Researcher: The target is the mannitol-specific phosphotransferase enzyme IIA component from Bacillota.

Its sequence is: MSKVFDEDSILLNESFNDKTAAIRKAGKMLYDRGCVETEYIDAMIERDEKVSVYIGNGVAIPHGVAGSEQYIKASGVSLIQVPDGVDFGEDRKAYIIIGIAGVNDEHLDILAKLAVTCSDMENVEKLRTARSKQEVISILSDV

The starting minibinder is: SEVPERFYELAEMIEKGEEYDDFELIEIVFLMIAMVKQGMLSEDILEKFEKVVKFLKKYASEEPKSREEKRLKRILKELVAIYEKELKEALQ

Folding the sequences together gives this model.
């Protein structure tokens, strides 16, 4: 299992009242794993306020504003499955929330893999309906 | 839908030389691949794709200023290659 992303990075079948709650949870998962300080979570919310972290195809990628790297202790990824979606405004619903904290090279490779995987709506649907953390890892590993 | 709107926003930012970060450079390639897979292949869109690809290839060919930028340039080359393969298949 990757140190940056494993079964403990994944939270299935969640729902949120709003996008800020979803972003905070993605950051909390990074915090709980020792990847970030609490200030990074605030930086993730600030980043979304400047330019939305929703990237299309039902996917959001919360990450901190430039300069917030000082609050990252280790690279980490969190993935939250939200089957009914969380509203990011203007008919944009995110079904997959991927929190990213990166130092060094590791986050760029993972982000690129996620971009390729999630550019295909069939893969996003597989992630949205996955019934186990192993299934999620398998979908991301196969691409 | 939101995918074309976001793509044009990022493409314009690049064209004007505005500030962007490595997430946005990866994001625009994600959007181009997604648009190809959705069949968004009008002449207007393809022309914009070509301009963005030209920019990305030029950026990736320039000497990196750090280890992180070197990694980003390598990744962008790989993503653009994936995009070009997807586009070629979609146009057949």
């Amino acid at each position: 299992m990757s140190k940056v992303f494993d079964e403990d990075s994944i939270l299935l079948n969640e729902s949120f009242n709003d996008k800020t709650a979803a972003i905070r949870k993605a950051g909390k998962m990074l915090y709980d794993r020792g990847c970030v300080e609490t200030e990074y979570i605030d930086a993730m919310i600030e980043r979304d306020e400047k330019v939305s972290v929703y990237i299309g195809n039902g996917v959001a990628i919360p990450h901190g504003v430039a300069g917030s790297e000082q609050y990252i202790k280790a690279s980490g990824v969190s993935l939250i499955q939200v089957p009914d979606g969380v509203d990011f405004g203007e008919d944009r619903k995110a079904y997959i929330i991927i929190g990213i904290a990166g130092v060094n090279d590791e986050h760029l490779d993972i982000l690129a893999k996620l971009a390729v995987t999630c550019s295909d709506m069939e893969n996003v649907e597989k992630l949205r309906t996955a019934r186990s953390k192993q299934e999620v890892i398998s979908i991301l590993s196969d691409v | 839908s939101e995918v074309p709107e976001r793509f044009y926003e990022l493409a314009e930012m690049i064209e004007k030389g505005e500030e962007y970060d490595d997430f946005e450079l990866i994001e625009i390639v994600f959007l181009m691949i997604a648009m190809v897979k959705q069949g968004m292949l009008s002449e207007d869109i393809l022309e914009k794709f070509e301009k963005v690809v030209k920019f990305l290839k030029k950026y990736a060919s320039e000497e990196p200023k750090s280890r992180e930028e070197k990694r980003l340039k390598r990744i962008l080359k790989e993503l653009v290659a994936i995009y070009e393969k997807e586009l070629k298949e979609a146009l057949q």

Modeller: Every structure and binding outcome here is predicted, and none is measured.

Researcher: The first mutant is Glu5Arg, in the binder's first helix, where Glu5 sits near the like charge of target Glu90. How does it compare with the starting sequence?

Modeller: It is predicted to bind better. Arg5 forms a salt bridge with Glu90, so the likely gain is a repulsion turned into an attraction. This mutant becomes the parent sequence, the one on which further substitutions are made.

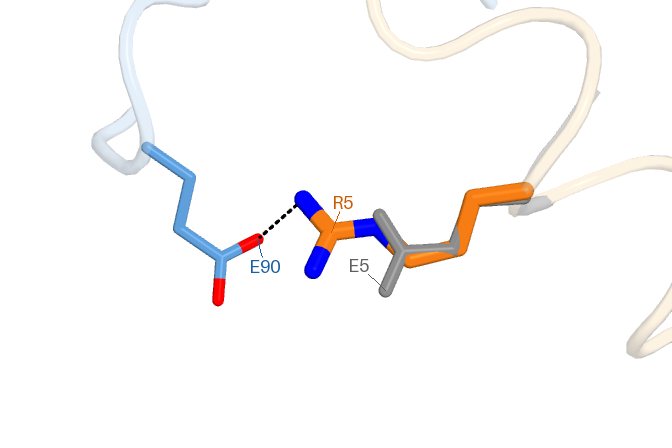
Glu5Arg is shown beside target Glu90, with the old side chain in gray, the new one in orange and the target in blue. These views use one predicted model apiece and draw its polar contacts as dashes; the description keeps to bonds found in a majority of the models.

Researcher: Binder Ile82, in the fourth helix, rests against target Val116. Can Ile82Ala out-bind the parent sequence?

Modeller: No, the prediction is a tie. Ala82 has no lasting contact with the target, while binder Arg74 gains a salt bridge to target Asp109. The hydrophobic contact at position 82 seems dispensable, but with no overall gain, Ile82 stays.

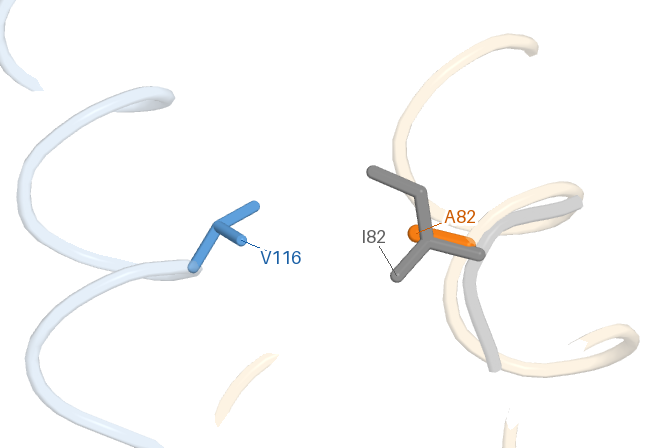
Ile82Ala is shown with target Val116.

Researcher: Asp21, in a binder loop, only grazes target Arg47. Would Asp21Asn disrupt binding?

Modeller: Yes, predicted binding weakens. Asn21 still grazes Arg47 and the binder's Arg74 bridge appears, but binder Phe23 loses target Ile100 and binder Glu68 loses target Asn104. A negative charge near Arg47 may help even without close contact. Asp21 is kept.

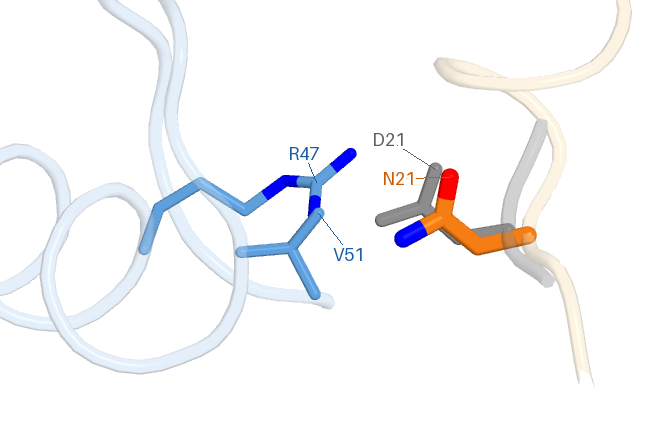
Asp21Asn is shown with target Arg47 and Val51, the old binder laid onto the new pose.

Researcher: The next mutant pairs Lys37Tyr with Glu68Ser. Lys37, in the binder's second helix, forms a salt bridge with target Asp120, and Glu68, in the fourth, lies against target Asn104 and Asp105. Is it correct that this outperforms the parent sequence?

Modeller: No, its predicted binding is on par. Tyr37 lies against target Ser119 and Asp120 without the salt bridge, and Ser68 hydrogen-bonds to Asp105. Elsewhere, binder Asp22 comes near the like charge of Asp105, and the Arg74 bridge forms. Gains and losses may cancel, or both substitutions may matter little. Neither is carried forward.

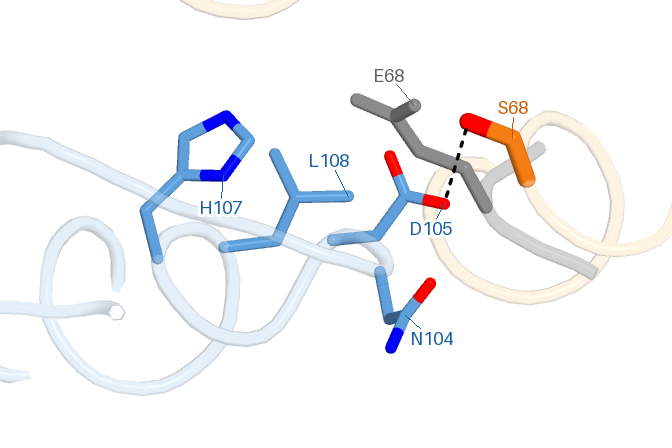
Glu68Ser is shown with target Asn104, Asp105, His107 and Leu108.

Researcher: Ala34, in the binder's second helix, sits against target Ser119. How does Ala34Gln compare with the parent sequence?

Modeller: It falls far short in predicted affinity. Gln34 touches target Asn57 instead, binder Ile33 loses Ser119, and binder Lys37 loses its contact and salt bridge with target Asp120. The longer side chain probably lacks room and pushes this stretch of helix off the surface. Ala34 stays.

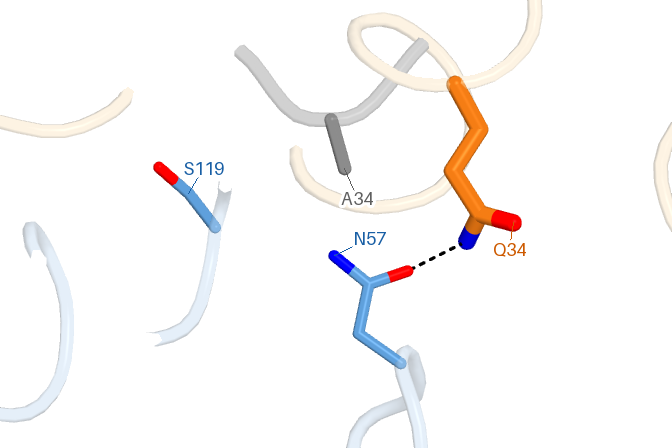
Ala34Gln is shown with target Asn57 and Ser119.

Researcher: Now take Asp21Trp with Ile75Asp. Binder Asp21 brushes target Arg47, and Ile75, in the fourth helix, leans on target Leu108. Can this mutant out-bind the parent sequence?

Modeller: No, it is predicted to do far worse, and it has no reliable placement on the target. A carboxylate against leucine would be costly, and tryptophan removes the charge near Arg47 while adding bulk. Either could be responsible, and both are left behind.

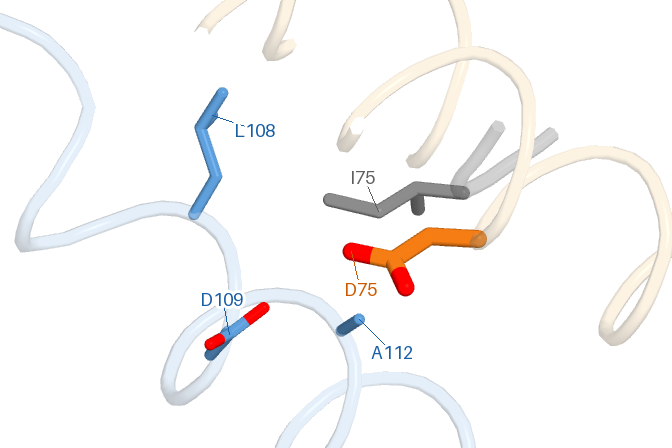
Ile75Asp is shown with target Leu108, Asp109 and Ala112.

Researcher: Ile26, in the binder's second helix, contacts target Leu111. Would Ile26His disrupt binding?

Modeller: Yes, the predicted loss is large. The bound arrangement becomes too uncertain to read contacts from. A polar imidazole ring is plausibly a poor replacement for a branched hydrocarbon against leucine. Ile26 remains.

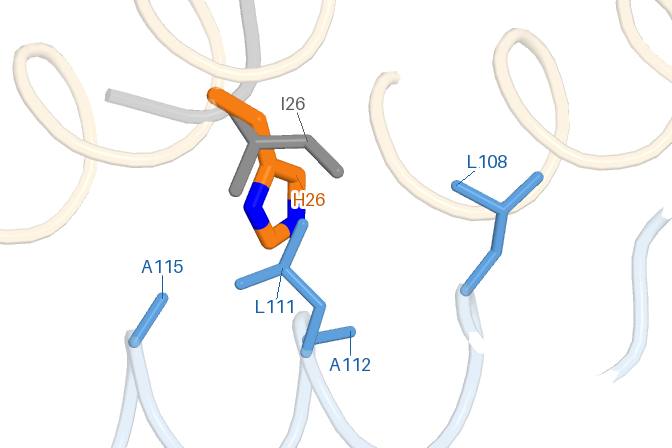
Ile26His is laid onto the earlier design's pose, beside target Leu108, Leu111, Ala112 and Ala115.

Researcher: A turn along that helix, binder Phe30 touches target Ile55, Gly56, Asn57, Ala115, Cys118 and Ser119. Is it correct that Phe30Asn outperforms the parent sequence?

Modeller: No, it underperforms in the predictions. Asn30 hydrogen-bonds to the backbone of Ile55, and the binder shifts. Its Ile33 and Ala34 leave Ser119, and its Phe23 leaves target Ile100. Binder Asp21 gains a salt bridge to target Arg47, but binder Arg6 and Glu9 approach like charges on target Arg92 and Glu90. The aromatic ring probably seats the helix across the target's loop and helix as a small amide cannot, and it is kept.

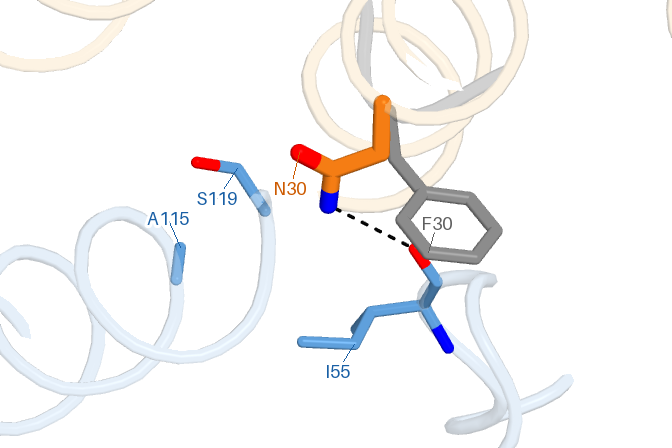
Phe30Asn is shown with target Ile55, Ala115 and Ser119, the old binder laid onto the new pose.

Researcher: Arg6, in the binder's first helix, makes only glancing contact with target Val51. How does Arg6Met compare with the parent sequence?

Modeller: It is predicted to bind far better. Met6 settles against target Tyr54, Ile55, Gly56 and Arg92. Binder Glu2 gains hydrogen bonds to Tyr54 and the backbone of target Asn57, and binder Arg5 to the backbone of target Glu90, although binder Glu68 loses target Asn104. A flexible, uncharged side chain likely fits this loop without repelling Arg92, helping its neighbors engage. Met6 joins Arg5 in the parent sequence.

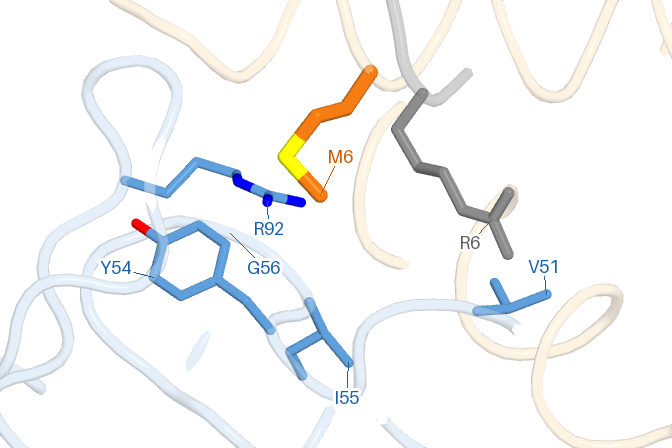
Arg6Met is shown with target Val51, Tyr54, Ile55, Gly56 and Arg92.

Researcher: Binder Ile26 meets target Leu111, and Leu79, in the binder's fourth helix, meets target Ala112. Can Ile26Gly with Leu79Val out-bind the parent sequence?

Modeller: No, predicted binding is much poorer, with no trustworthy model of the complex. Both substitutions remove hydrophobic bulk facing the target helix, and glycine may also loosen the binder's own helix. That fits the sensitivity seen with Ile26His, but Val79 could contribute too. Neither is kept.

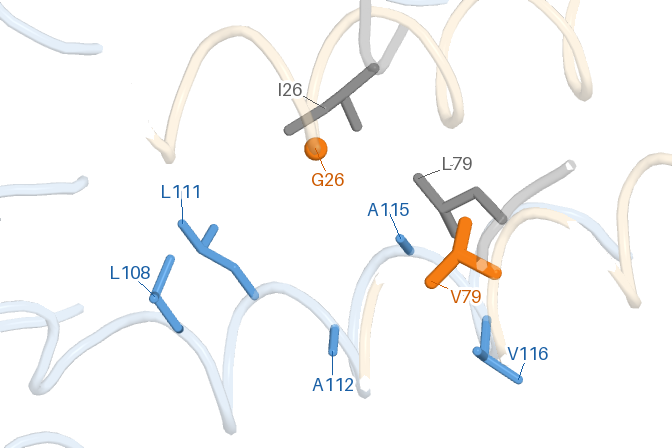
Ile26Gly and Leu79Val are shown with target Leu108, Leu111, Ala112, Ala115 and Val116.

Researcher: In the first helix, binder Glu2 hydrogen-bonds to target Tyr54 and the Asn57 backbone and touches target Arg92. In the second, binder Ile33 touches target Ser119. Would Glu2His with Ile33Leu disrupt binding?

Modeller: No, modelled binding looks undisturbed. His2 hydrogen-bonds to the backbones of target Glu90 and Asp91, and Leu33 reaches target Val116 as well as Ser119. Binder Asp22 gains a hydrogen bond to target His107, while binder Arg5 loses its bond to Glu90 and nears the like charge of Arg92. This looks like an even exchange, and the parent sequence is unchanged.

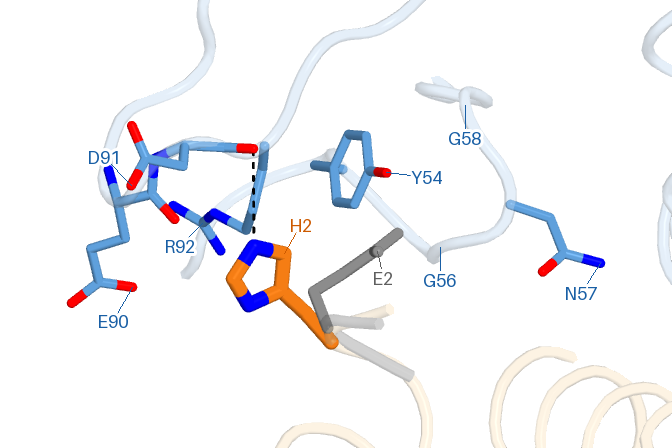
Glu2His is shown with nearby target residues, including Tyr54, Asn57, Glu90, Asp91 and Arg92.

Researcher: Arg71, in the binder's fourth helix, lies along target Asp105 and Leu108 and forms a salt bridge with Asp109. Is it correct that Arg71Asn outperforms the parent sequence?

Modeller: No, the two are predicted to bind about equally. Asn71 gives up the salt bridge and hydrogen-bonds to Asp105, which may compensate. The position seems not to need a charge, though Arg71 stays.

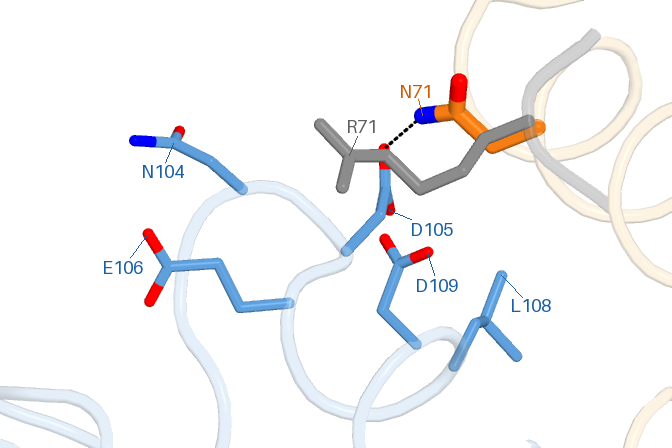
Arg71Asn is shown with target Asn104, Asp105, Glu106, Leu108 and Asp109.

Researcher: Binder Glu68 now lies against target Asp105, acid beside acid. How does Glu68Asp compare with the parent sequence?

Modeller: Its predicted binding falls far short. No dependable pose emerges, so contacts cannot explain the result. One possibility is that the shorter side chain has less freedom to turn its charge away from Asp105. The substitution is dropped.

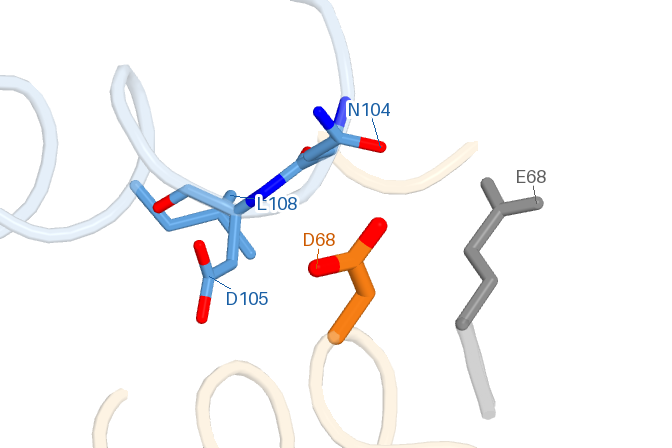
Glu68Asp is shown with target Asn104, Asp105 and Leu108.

Researcher: Ser1, at the binder's amino terminus, has no persistent contact with the target. Can Ser1Asp out-bind the parent sequence?

Modeller: No, it is expected to bind far less well. Asp1 makes no stable contact either, but binder Glu2 loses its hold on target Tyr54 and Asn57 and sits near the like charge of target Glu90. Binder Glu68 and Arg71 gain interactions with target Asn104 and Asp105, apparently too little to compensate. Extra negative charge may unsettle this end of the binder, and Ser1 stays.

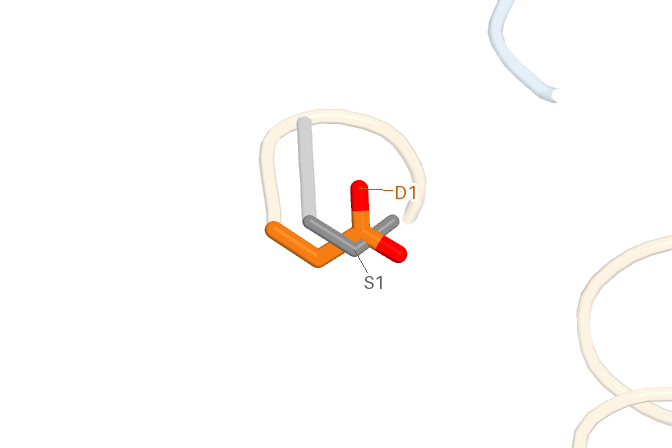
Ser1Asp is shown with the old binder laid onto the new pose and no target residue close enough to draw.

Researcher: Glu24, in the binder's second helix, scarcely reaches target Val51, and binder Glu68 still adjoins target Asp105. Would Glu24Gln with Glu68Ile disrupt binding?

Modeller: No, the pair enhances predicted binding. Gln24 rests on Val51, and Ile68 touches both Asp105 and target Leu108. Losing the charge may let position 24 approach valine, while isoleucine trades a repulsion for a hydrophobic contact. Neither is tested alone, so the credit cannot be divided. Both enter the parent sequence.

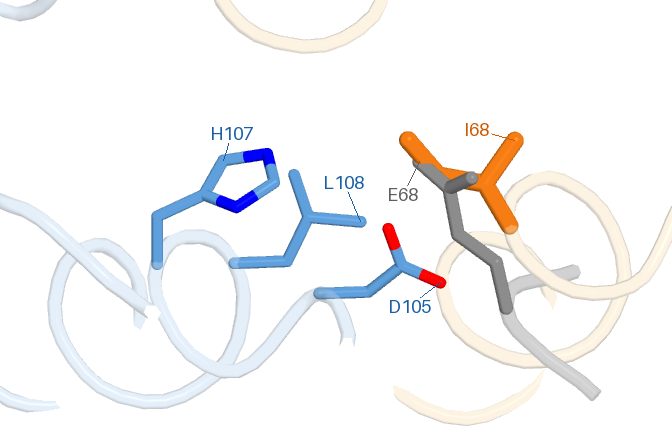
Glu68Ile is shown with target Asp105, His107 and Leu108.

Researcher: Binder Arg5 hydrogen-bonds to the backbone of target Glu90, and binder Met6 lies against target Tyr54, Ile55, Gly56 and Arg92. Is it correct that Arg5Glu with Met6Arg outperforms the parent sequence?

Modeller: No, it is predicted to underperform by a wide margin. Glu5 has no settled contact, and Arg6 just skims target Val51. Binder Glu2, Asp21 and Phe23 also lose interactions with target Asn57, Arg47 and Val53, respectively. Restoring these starting residues presumably undoes the earlier gains in charge matching and fit, so Arg5 and Met6 remain.

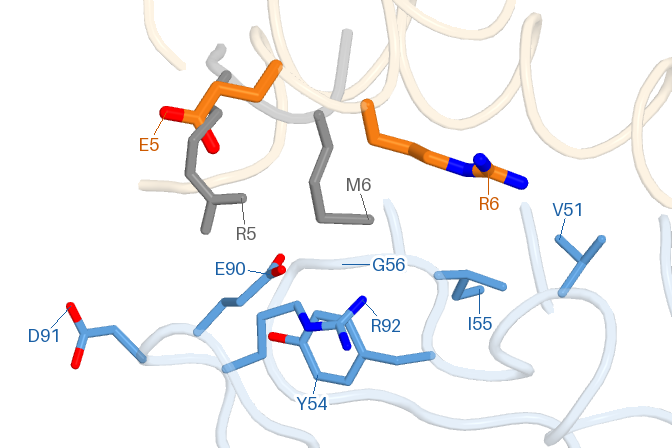
Met6Arg and Arg5Glu are shown with target residues including Val51, Tyr54, Ile55, Glu90 and Arg92.

Researcher: Arg74, in the binder's fourth helix, forms a salt bridge with target Asp109. How does Arg74Glu compare with the parent sequence?

Modeller: It matches it closely in predicted affinity. Glu74 keeps no regular contact, binder Arg71 loses its packing against target Asp105 and Leu108, and binder Ile82 gains target Val116. The Arg74 bridge probably contributes little, as is common for exposed salt bridges. The parent sequence stands.

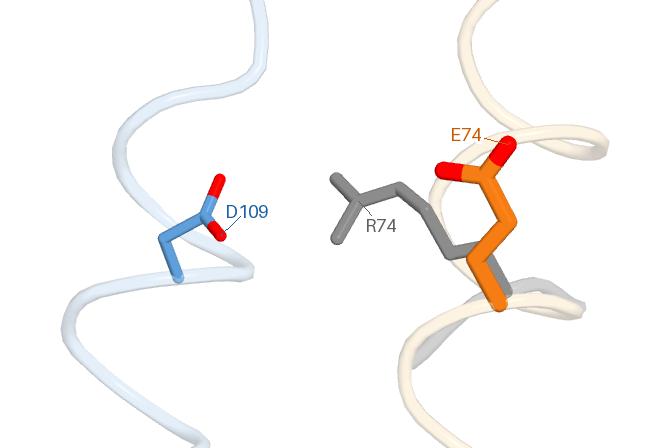
Arg74Glu is shown with target Asp109.

Researcher: Which design is best overall?

Modeller: The one carrying Glu5Arg, Arg6Met, Glu24Gln and Glu68Ile. It is predicted to bind far better than the start, with a confidently modelled interface.

Its sequence is: SEVPRMFYELAEMIEKGEEYDDFQLIEIVFLMIAMVKQGMLSEDILEKFEKVVKFLKKYASEEPKSRIEKRLKRILKELVAIYEKELKEALQ

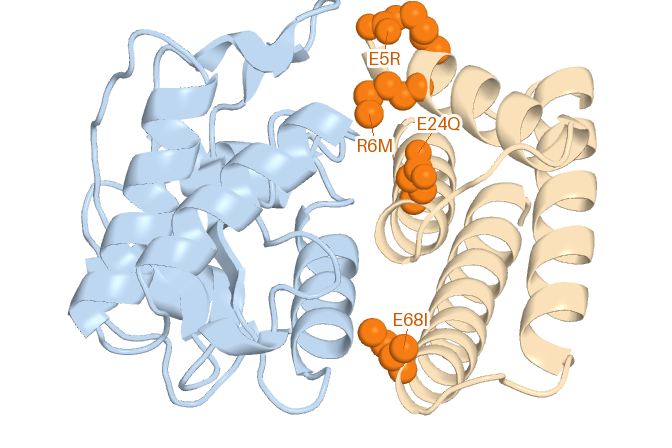
The final complex is shown with the target in pale blue, the binder in pale orange and the side chains that differ from the start as orange spheres.

Researcher: What does this target want from a binder?

Modeller: The predictions favor hydrophobic side chains against the target's loop around Ile55 and its helix from Leu108 to Cys118. On the binder, that means methionine at 6, an aromatic ring at 30 and isoleucine at 26, with a small residue at 34 facing target Ser119. Binder Phe23, Ile75 and Leu79 line the same interface, though none is tested alone. Around this core, the predictions favor arginine at 5 near target Glu90, aspartate at 21 near target Arg47, and uncharged Gln24 and Ile68 together.

Binder positions 71, 74 and 82 tolerate the substitutions tried, as do 2 and 33 when changed together. The predictions argue against polar residues in the core, added bulk at 34, arginine at 6, and acidic residues at 1, 5 or 68, where the target's Glu90 or Asp105 may repel that part of the binder.